User: How does an antibody grip a site rich in aspartate and glutamate, whose charges are costly to bury without partners? The target is the bacterial ribosomal processing cysteine protease Prp.

Target sequence: MTRVVYKKNHGHYFECTGHSNYDQNGKDLVCAAVSTLCCTLANSLMEKGIEPIAYEDGAVVIRTSEEDLETSTIFHTVMIGFDCLAEQYGDYIEIF

Starting Fv: VH: QVQLVQSGAELKKPGSSVKVSCKASGYTPSVSSINWVKQAPGQGLEWIGRIFIRDGYTHYNQDFKDKATLTVDKSTNTAYMELSSLRSEDTAVYYCARIYNNGFADWGQGTLVTVSS VL: DIQMTQSPSTLSASVGDRVTITCKASENIGNPLSWYQQKPGKAPKLLIYGASTLQTGVPSRFSGSGSGTDFTLTISSLQPDDFATYYCGQATLLPATFGQGTKVEVK

Computed backbone of the complex, before any changes:
């Protein structure tokens, strides 16, 4: 079960955790999609000088006090991706 | 379990508007979107649109883009659909529904909107 | 838009009959097709998702099959509770669309 947390309160907090090693058909696709969304978020923010707290296999954690439109748009866009994924694969991903 | 509870039946005159509510409750670690479906008397099901609870962004069926307006109140976990410029062909039961695993897994009880002169 | 065409529109059957309803999508949708049961005055109830997966609490006499464009709902031995209208639907490609319905009624 992949767990995604996103909070917007005086900045942004993002956390994606849970083991992505699914061994059944279709579960590898969820792992690939989650990894791509996390990678996109983390690298887009690093281009802006925002370093993740954690960026490793099984855990991506990002906190920033930046509230500018560009930063907020990056989080919003990626969270749309996670929302869509949760509607398709609700047995494998939960968003908080 | 997710429960969707809708507001009560409405009797409206042509030209007026109506606002139907759908409150999500129960087990909701992520109710991502609320969808709206029209069923006219004796007819099938027609998807109107959806609204995402997190951001309030919407997708509309083109057939309803000028008829329906979807909003959400995150603090009460309640979605709203407003139907404008009501006409007799808007008489229907309107359902809210939640997608889970690409199916409409949870449905509200339906709201009958009757438009009569 | 993806059009969903059900056959037949109406079906007369007796308790114990094997009932088969078909649904054809106008384009390949893969296998995220759902089947719904609706009784008069009630909301639709999800029976099957992903073309073939039974929703929790649905009796095992219901089954689904198919992928791509052609899908089938089967009731292996019709029970009195199964007289209802059935819809197929897809909600992966917007707008979400439903078949026109198949009414299963007493012979």
């Amino acid at each position: 079960m992949t767990r995604v947390v996103y909070k917007k309160n005086h900045g942004h907090y993002f956390e994606c955790t849970g083991h992505s090693n699914y061994d059944q058909n279709g579960k590898d696709l969820v792992c690939a999609a989650v990894s791509t969304l996390c990678c996109t978020l983390a690298n887009s923010l690093m281009e802006k000088g925002i370093e993740p707290i954690a960026y490793e296999d099984g855990a991506v954690v990002i906190r920033t006090s930046e509230e500018d439109l560009e930063t907020s748009t990056i989080f919003h866009t990626v969270m749309i991706g996670f929302d869509c994924l949760a509607e398709q694969y609700g047995d494998y991903i939960e968003i908080f | 379990q997710v429960q969707l509870v809708q507001s009560g039946a409405e009797l409206k005159k042509p030209g007026s508007s109506v606002k139907v509510s759908c409150k999500a409750s129960g087990y909701t670690p992520s109710v991502s979107s609320i969808n709206w479906v029209k069923q006219a008397p004796g007819q099938g099901l027609e998807w109107i649109g959806r609204i995402f609870i997190r951001d309030g962004y919407t997708h509309y069926n083109q057939d309803f883009k000028d008829k329906a307006t979807l909003t959400v109140d995150k603090s009460t976990n309640t979605a709203y659909m407003e139907l404008s410029s009501l006409r007799s062909e808007d008489t229907a039961v309107y359902y809210c529904a939640r997608i889970y695993n690409n199916g409409f897994a949870d449905w509200g009880q339906g709201t009958l909107v009757t438009v009569s002169s | 838009d993806i059009q969903m065409t059900q056959s037949p529109s109406t079906l007369s059957a007796s308790v114990g009959d094997r009932v088969t309803i078909t649904c054809k999508a106008s384009e390949n949708i893969g296998n995220p097709l759902s089947w719904y049961q609706q009784k008069p005055g009630k909301a639709p109830k999800l029976l099957i998702y992903g073309a073939s997966t039974l929703q929790t609490g649905v009796p095992s006499r219901f089954s689904g099959s198919g992928s791509g464009t052609d899908f089938t709902l089967t009731i292996s031995s019709l029970q009195p509770d199964d007289f209802a209208t059935y819809y197929c639907g897809q909600a992966t490609l917007l707008p979400a669309t439903f078949g026109q319905g198949t009414k299963v009624e007493v012979k």

Advisor: It has to replace the water those acids lose. All structures and binding outcomes here are computed predictions, not measurements. Numbering runs sequentially along each chain, not by an antibody scheme.

The site covers the target helix from H76 to Q88, then a loop and a strand ending at F96. Its acids include D83, E87 and D91, and all three VH binding loops converge on E87. Each mutant is compared with the parent, the best design so far.

User: VH R54 packs against target M79 and forms a salt bridge with D83, while VH N101 hydrogen-bonds to target E87, G90 and D91. Would dropping the R54I plus N101A mutant mean missing a better binder?

Advisor: No, drop it; predicted binding declines. No reliable pose emerges. Lost polar contacts are a plausible cause, but this pair cannot apportion the blame.

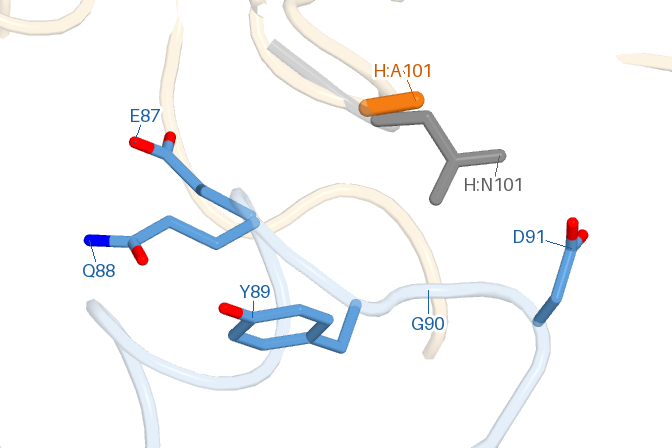
VH N101A laid onto the parent's pose, with the old side chain gray, the new one orange and target E87 through D91 blue. Dashes in these pictures mark polar contacts in a single prediction; the text follows the consensus of the predictions, so the two can differ.

User: VH S30 only grazes target I95. With S30L, is binding tightened or loosened?

Advisor: Loosened, by the look of the prediction. The mutant's placement is uncertain. Leucine may be too bulky here, though so faint a contact explains little.

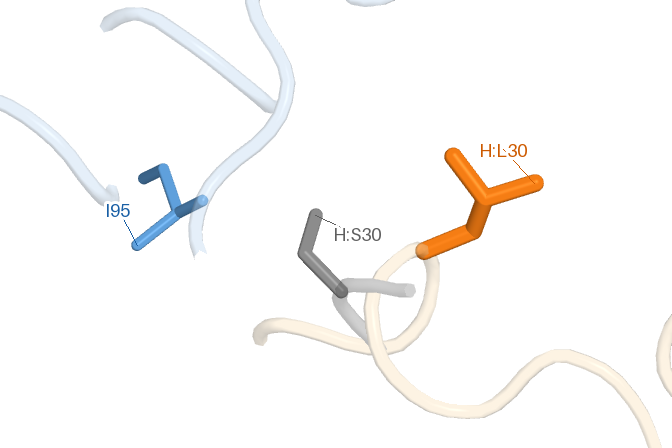
VH S30L beside target I95.

User: VH N101 bonds to target D91 and to the backbone of E87 and G90. If we swap in N101H, does the binder hold on any differently?

Advisor: Yes, it is predicted to lose hold, with no dependable pose. Histidine can form hydrogen bonds, but its ring probably cannot reproduce the geometry of asparagine's amide.

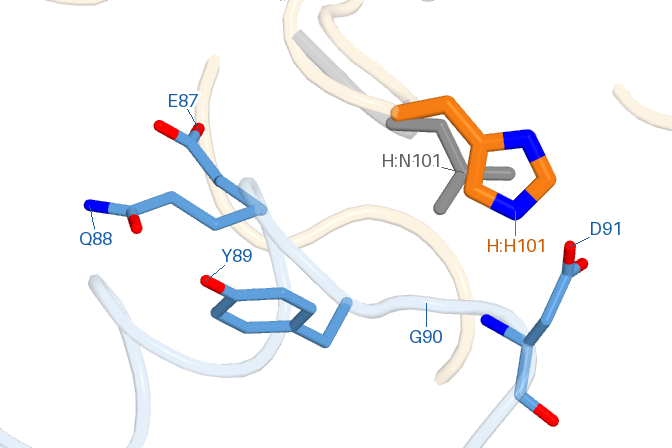
VH N101H laid onto the parent's pose near target E87, G90 and D91.

User: VH P29 rests against target F96. After P29K, does binding go down?

Advisor: No, it stays about level in the prediction, so the parent keeps proline. Lysine also packs against target F96, perhaps because its hydrocarbon stretch can stand in for the ring.

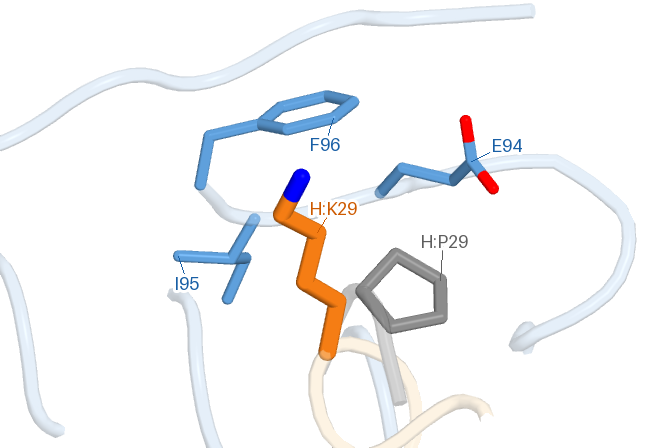
VH P29K with target E94, I95 and F96.

User: VH N101Y replaces the asparagine that bonds to target E87, G90 and D91. Would leaving it off the panel mean missing a better binder?

Advisor: No, leave it off; computed binding declines. Its contacts cannot be assigned with confidence. A large aromatic group may fit poorly where the target helix turns into a loop.

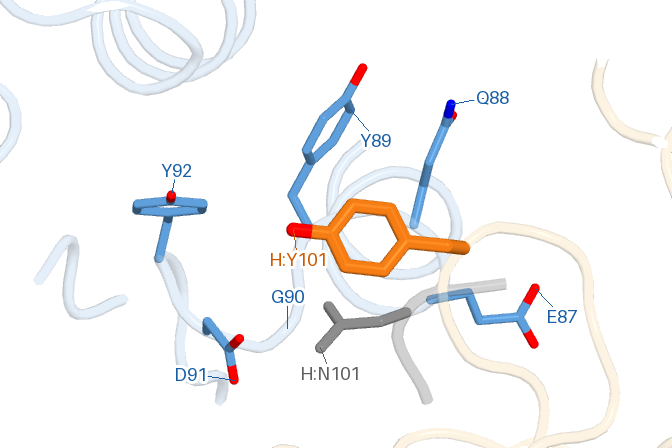
VH N101Y with target E87 through Y92.

User: VH I99 packs against target E87, and VH N102 shares a backbone hydrogen bond with that glutamate and touches target Q88. With I99Q and N102D together, is binding tightened or loosened?

Advisor: Loosened, as modelled, and no clear pose remains. One substitution gives up a hydrophobic side chain and the other brings negative charge near target E87. Either or both could be responsible.

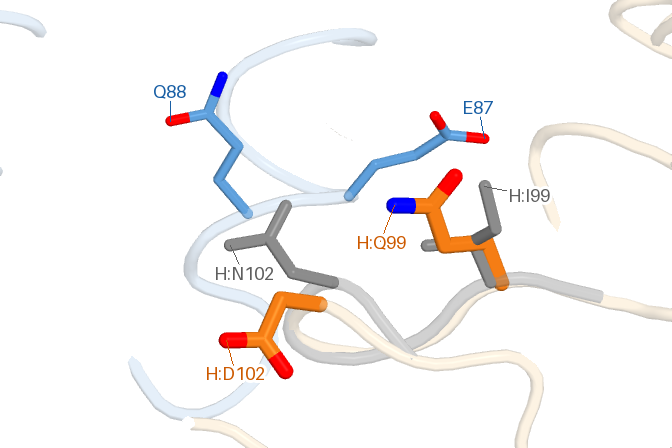
VH I99Q and N102D laid onto the parent's pose beside target E87 and Q88.

User: VH N101D keeps the shape of the residue bonding to target E87, G90 and D91. If we swap it in, does the hold change?

Advisor: Yes, it is expected to weaken. There is no trustworthy pose to inspect, but aspartate lacks the amide's hydrogen-bond donor and probably repels target D91.

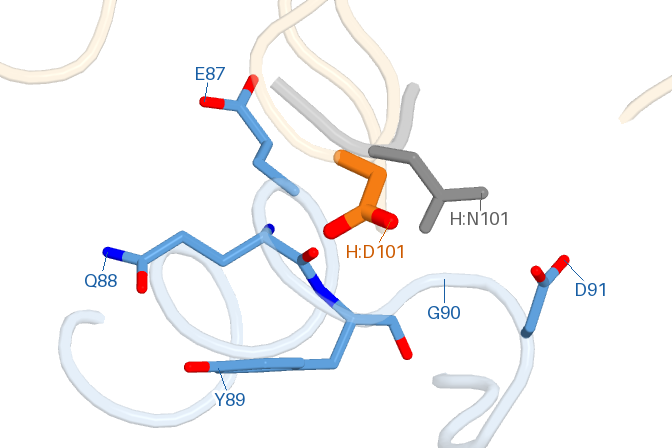
VH N101D laid onto the parent's pose near target E87, G90 and D91.

User: VH N101A, on its own, trims that same partner of target E87, G90 and D91 to a methyl side chain. Does binding go down?

Advisor: Yes, predicted binding goes down, again without a settled pose. Since small, large and acidic replacements all fare worse, the amide itself seems to matter. This substitution could also account for the decline alongside VH R54I, whose own effect remains unknown.

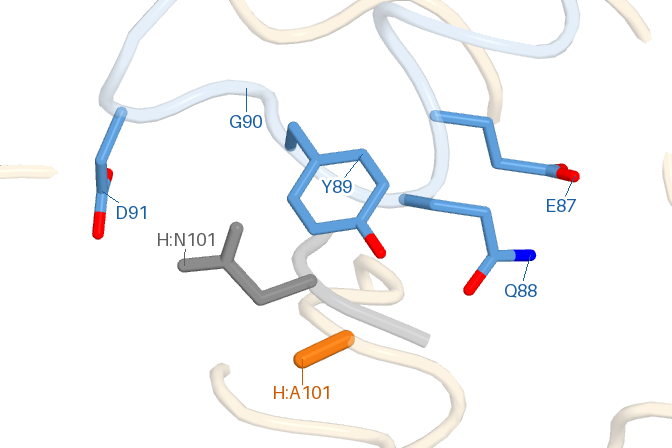
VH N101A with target E87 through D91.

User: VH Y100 lies against target G90 and hydrogen-bonds to its backbone and to target D91. Would dropping Y100E mean missing a better binder?

Advisor: No, drop it; modelled binding declines, and the starting design remains the parent. The pose is unresolved, but another carboxylate near target E87 and D91 is likely to be repelled.

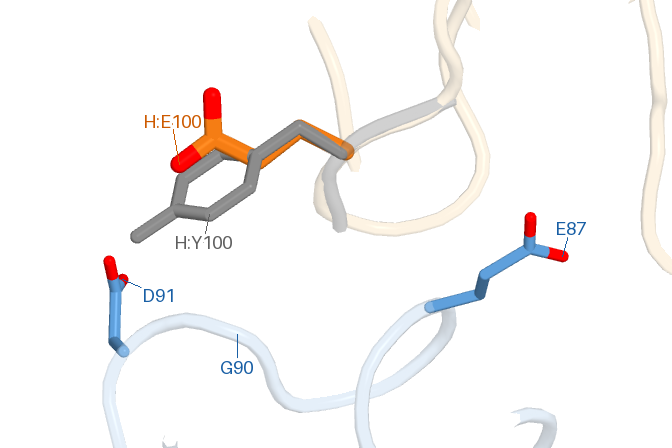
VH Y100E laid onto the parent's pose with target E87, G90 and D91.

User: VH F52 packs against target D83 and E87. VH D55 touches and hydrogen-bonds to target H76, close to the like charge of D83. With F52R and D55H, is binding tightened or loosened?

Advisor: Tightened, by the look of the prediction, and this mutant becomes the parent. VH R52 forms a salt bridge with target E87, while VH H55 keeps both kinds of contact with target H76. Elsewhere, VH S32 gains a hydrogen bond to target E87 and VH R50 loses its salt bridge to it. Adding a positive charge and removing a negative one both plausibly suit this acidic helix, but neither can be credited separately.

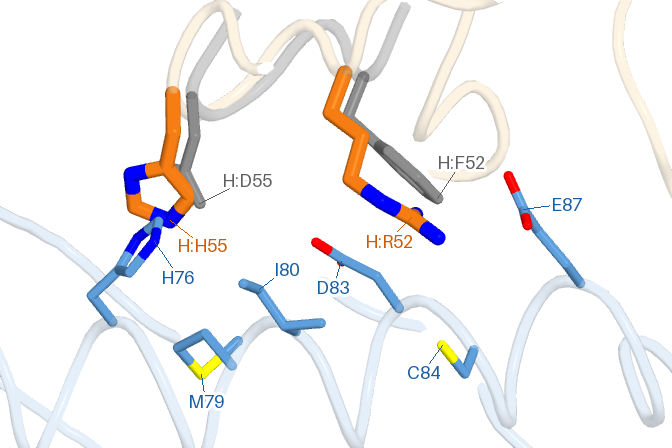
VH F52R and D55H with target H76, M79, D83 and E87.

User: In this parent, VH Y100 still touches target G90 and bonds to its backbone. If we swap in Y100L, does the binder hold on any differently?

Advisor: Yes, it is predicted to hold on better, so Y100L is carried forward. Leucine only brushes target A86, E87 and G90, and the hydrogen bond from VH S32 to target E87 disappears. These contacts do not explain the gain. Tyrosine is apparently dispensable, which suggests that Y100E suffers from its charge more than from losing the ring.

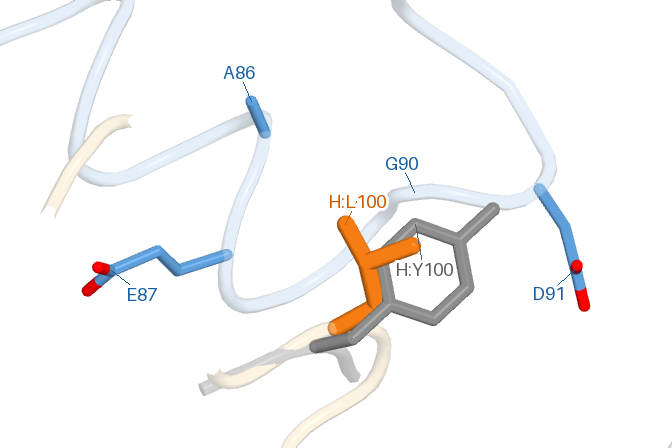
VH Y100L with target A86, E87, G90 and D91.

User: VH S32 now sits against target D83 and E87. After S32I, does binding go down?

Advisor: No, computed binding goes up instead, and S32I joins the parent. Isoleucine keeps those contacts and also reaches target A86. With serine no longer hydrogen-bonding to the target, a larger nonpolar side chain probably covers the helix surface at little cost.

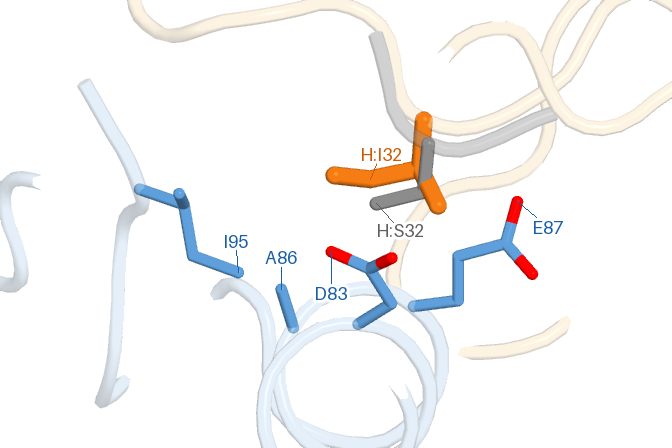
VH S32I with target D83, A86, E87 and I95.

User: VH S33 hydrogen-bonds to target E87. Would leaving out S33H mean missing a better binder?

Advisor: Yes, keep it; it is predicted to bind better and becomes the parent. Histidine preserves the bond to target E87, while the salt bridge from VH R52 moves from target E87 to D83. The benefit may come from sharing partners more evenly between those acids.

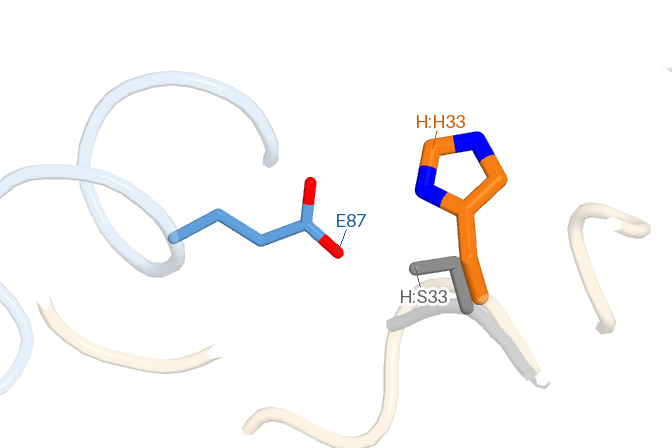
VH S33H beside target E87.

User: VH I99 still packs against target E87. With I99V, is binding tightened or loosened?

Advisor: Seemingly neither, in the prediction, so the parent keeps isoleucine. Valine also rests against target E87, suggesting that the extra carbon adds little here.

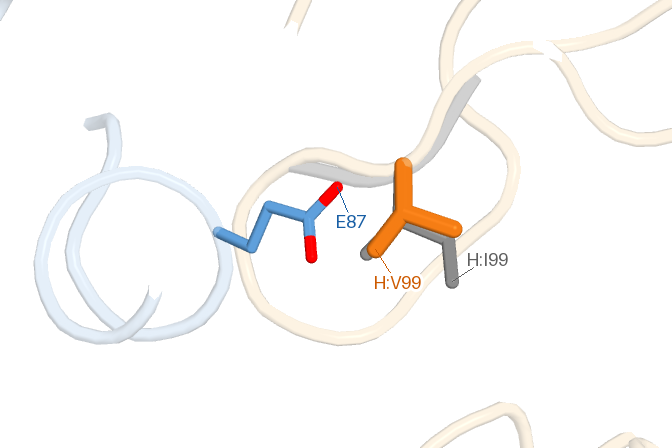
VH I99V beside target E87.

User: VH I53 has no lasting contact with the target, whereas VH I99 touches target E87. If we swap in I53V and I99V together, does the hold change?

Advisor: Yes, the modelled hold weakens, and the parent stays. VH V53 likewise makes no steady contact, VH V99 now only skims target E87, and VH Y27 loses its packing against target F96. Since I99V alone is about neutral, I53V or the combination is the likely cause, perhaps through poorer support for the binding loops.

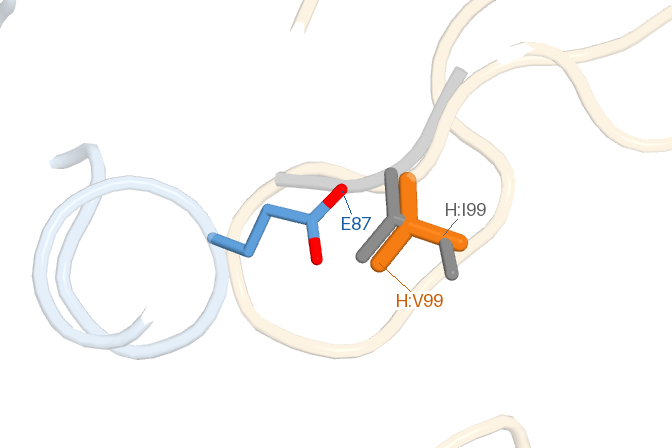
VH I99V from the double mutant, beside target E87.

User: Which design comes out best overall?

Advisor: The one carrying VH S32I, S33H, F52R, D55H and Y100L. It is predicted to bind far better than the start, with a confidently modelled interface.

Its sequence: VH: QVQLVQSGAELKKPGSSVKVSCKASGYTPSVIHINWVKQAPGQGLEWIGRIRIRHGYTHYNQDFKDKATLTVDKSTNTAYMELSSLRSEDTAVYYCARILNNGFADWGQGTLVTVSS VL: DIQMTQSPSTLSASVGDRVTITCKASENIGNPLSWYQQKPGKAPKLLIYGASTLQTGVPSRFSGSGSGTDFTLTISSLQPDDFATYYCGQATLLPATFGQGTKVEVK

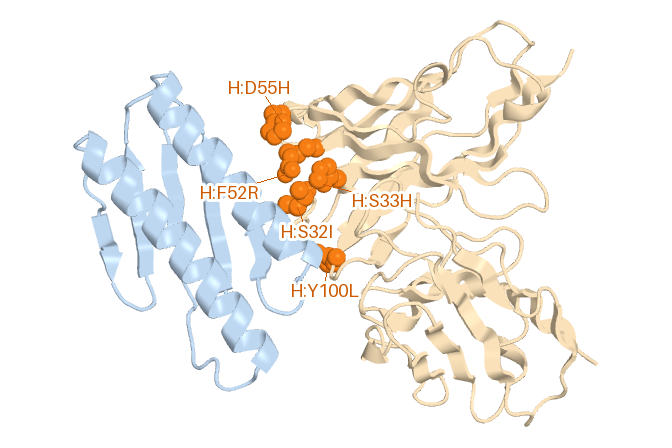
The whole final complex, with the target pale blue, the binder pale orange and side chains that differ from the start as orange spheres.

User: What does this target want from a binder?

Advisor: The predictions favor positive charges and hydrogen-bond donors facing the acidic helix. In the best design, arginines at VH 52 and 54 pair with target D83, histidine at VH 33 bonds to target E87, and histidine at VH 55 rests on target H76.

Where the helix ends, they favor asparagine at VH 101, bonding to target E87, G90 and D91. VH N102 adds a backbone bond to target E87, and VL Y49 bonds to target D91.

Aliphatic side chains suit the surroundings: isoleucine at VH 32, isoleucine or possibly valine at VH 99, and leucine at VH 100. Along the strand, VH Y27 and P29 cover target F96, with lysine tolerated at VH 29, while the small VH S30 bonds to the backbone of target I95.

The predictions argue against acids at VH 100 or 101, other replacements of VH N101, and leucine at VH 30. They also disfavor VH I99Q with N102D and VH I53V with I99V, though that evidence applies to the pairs.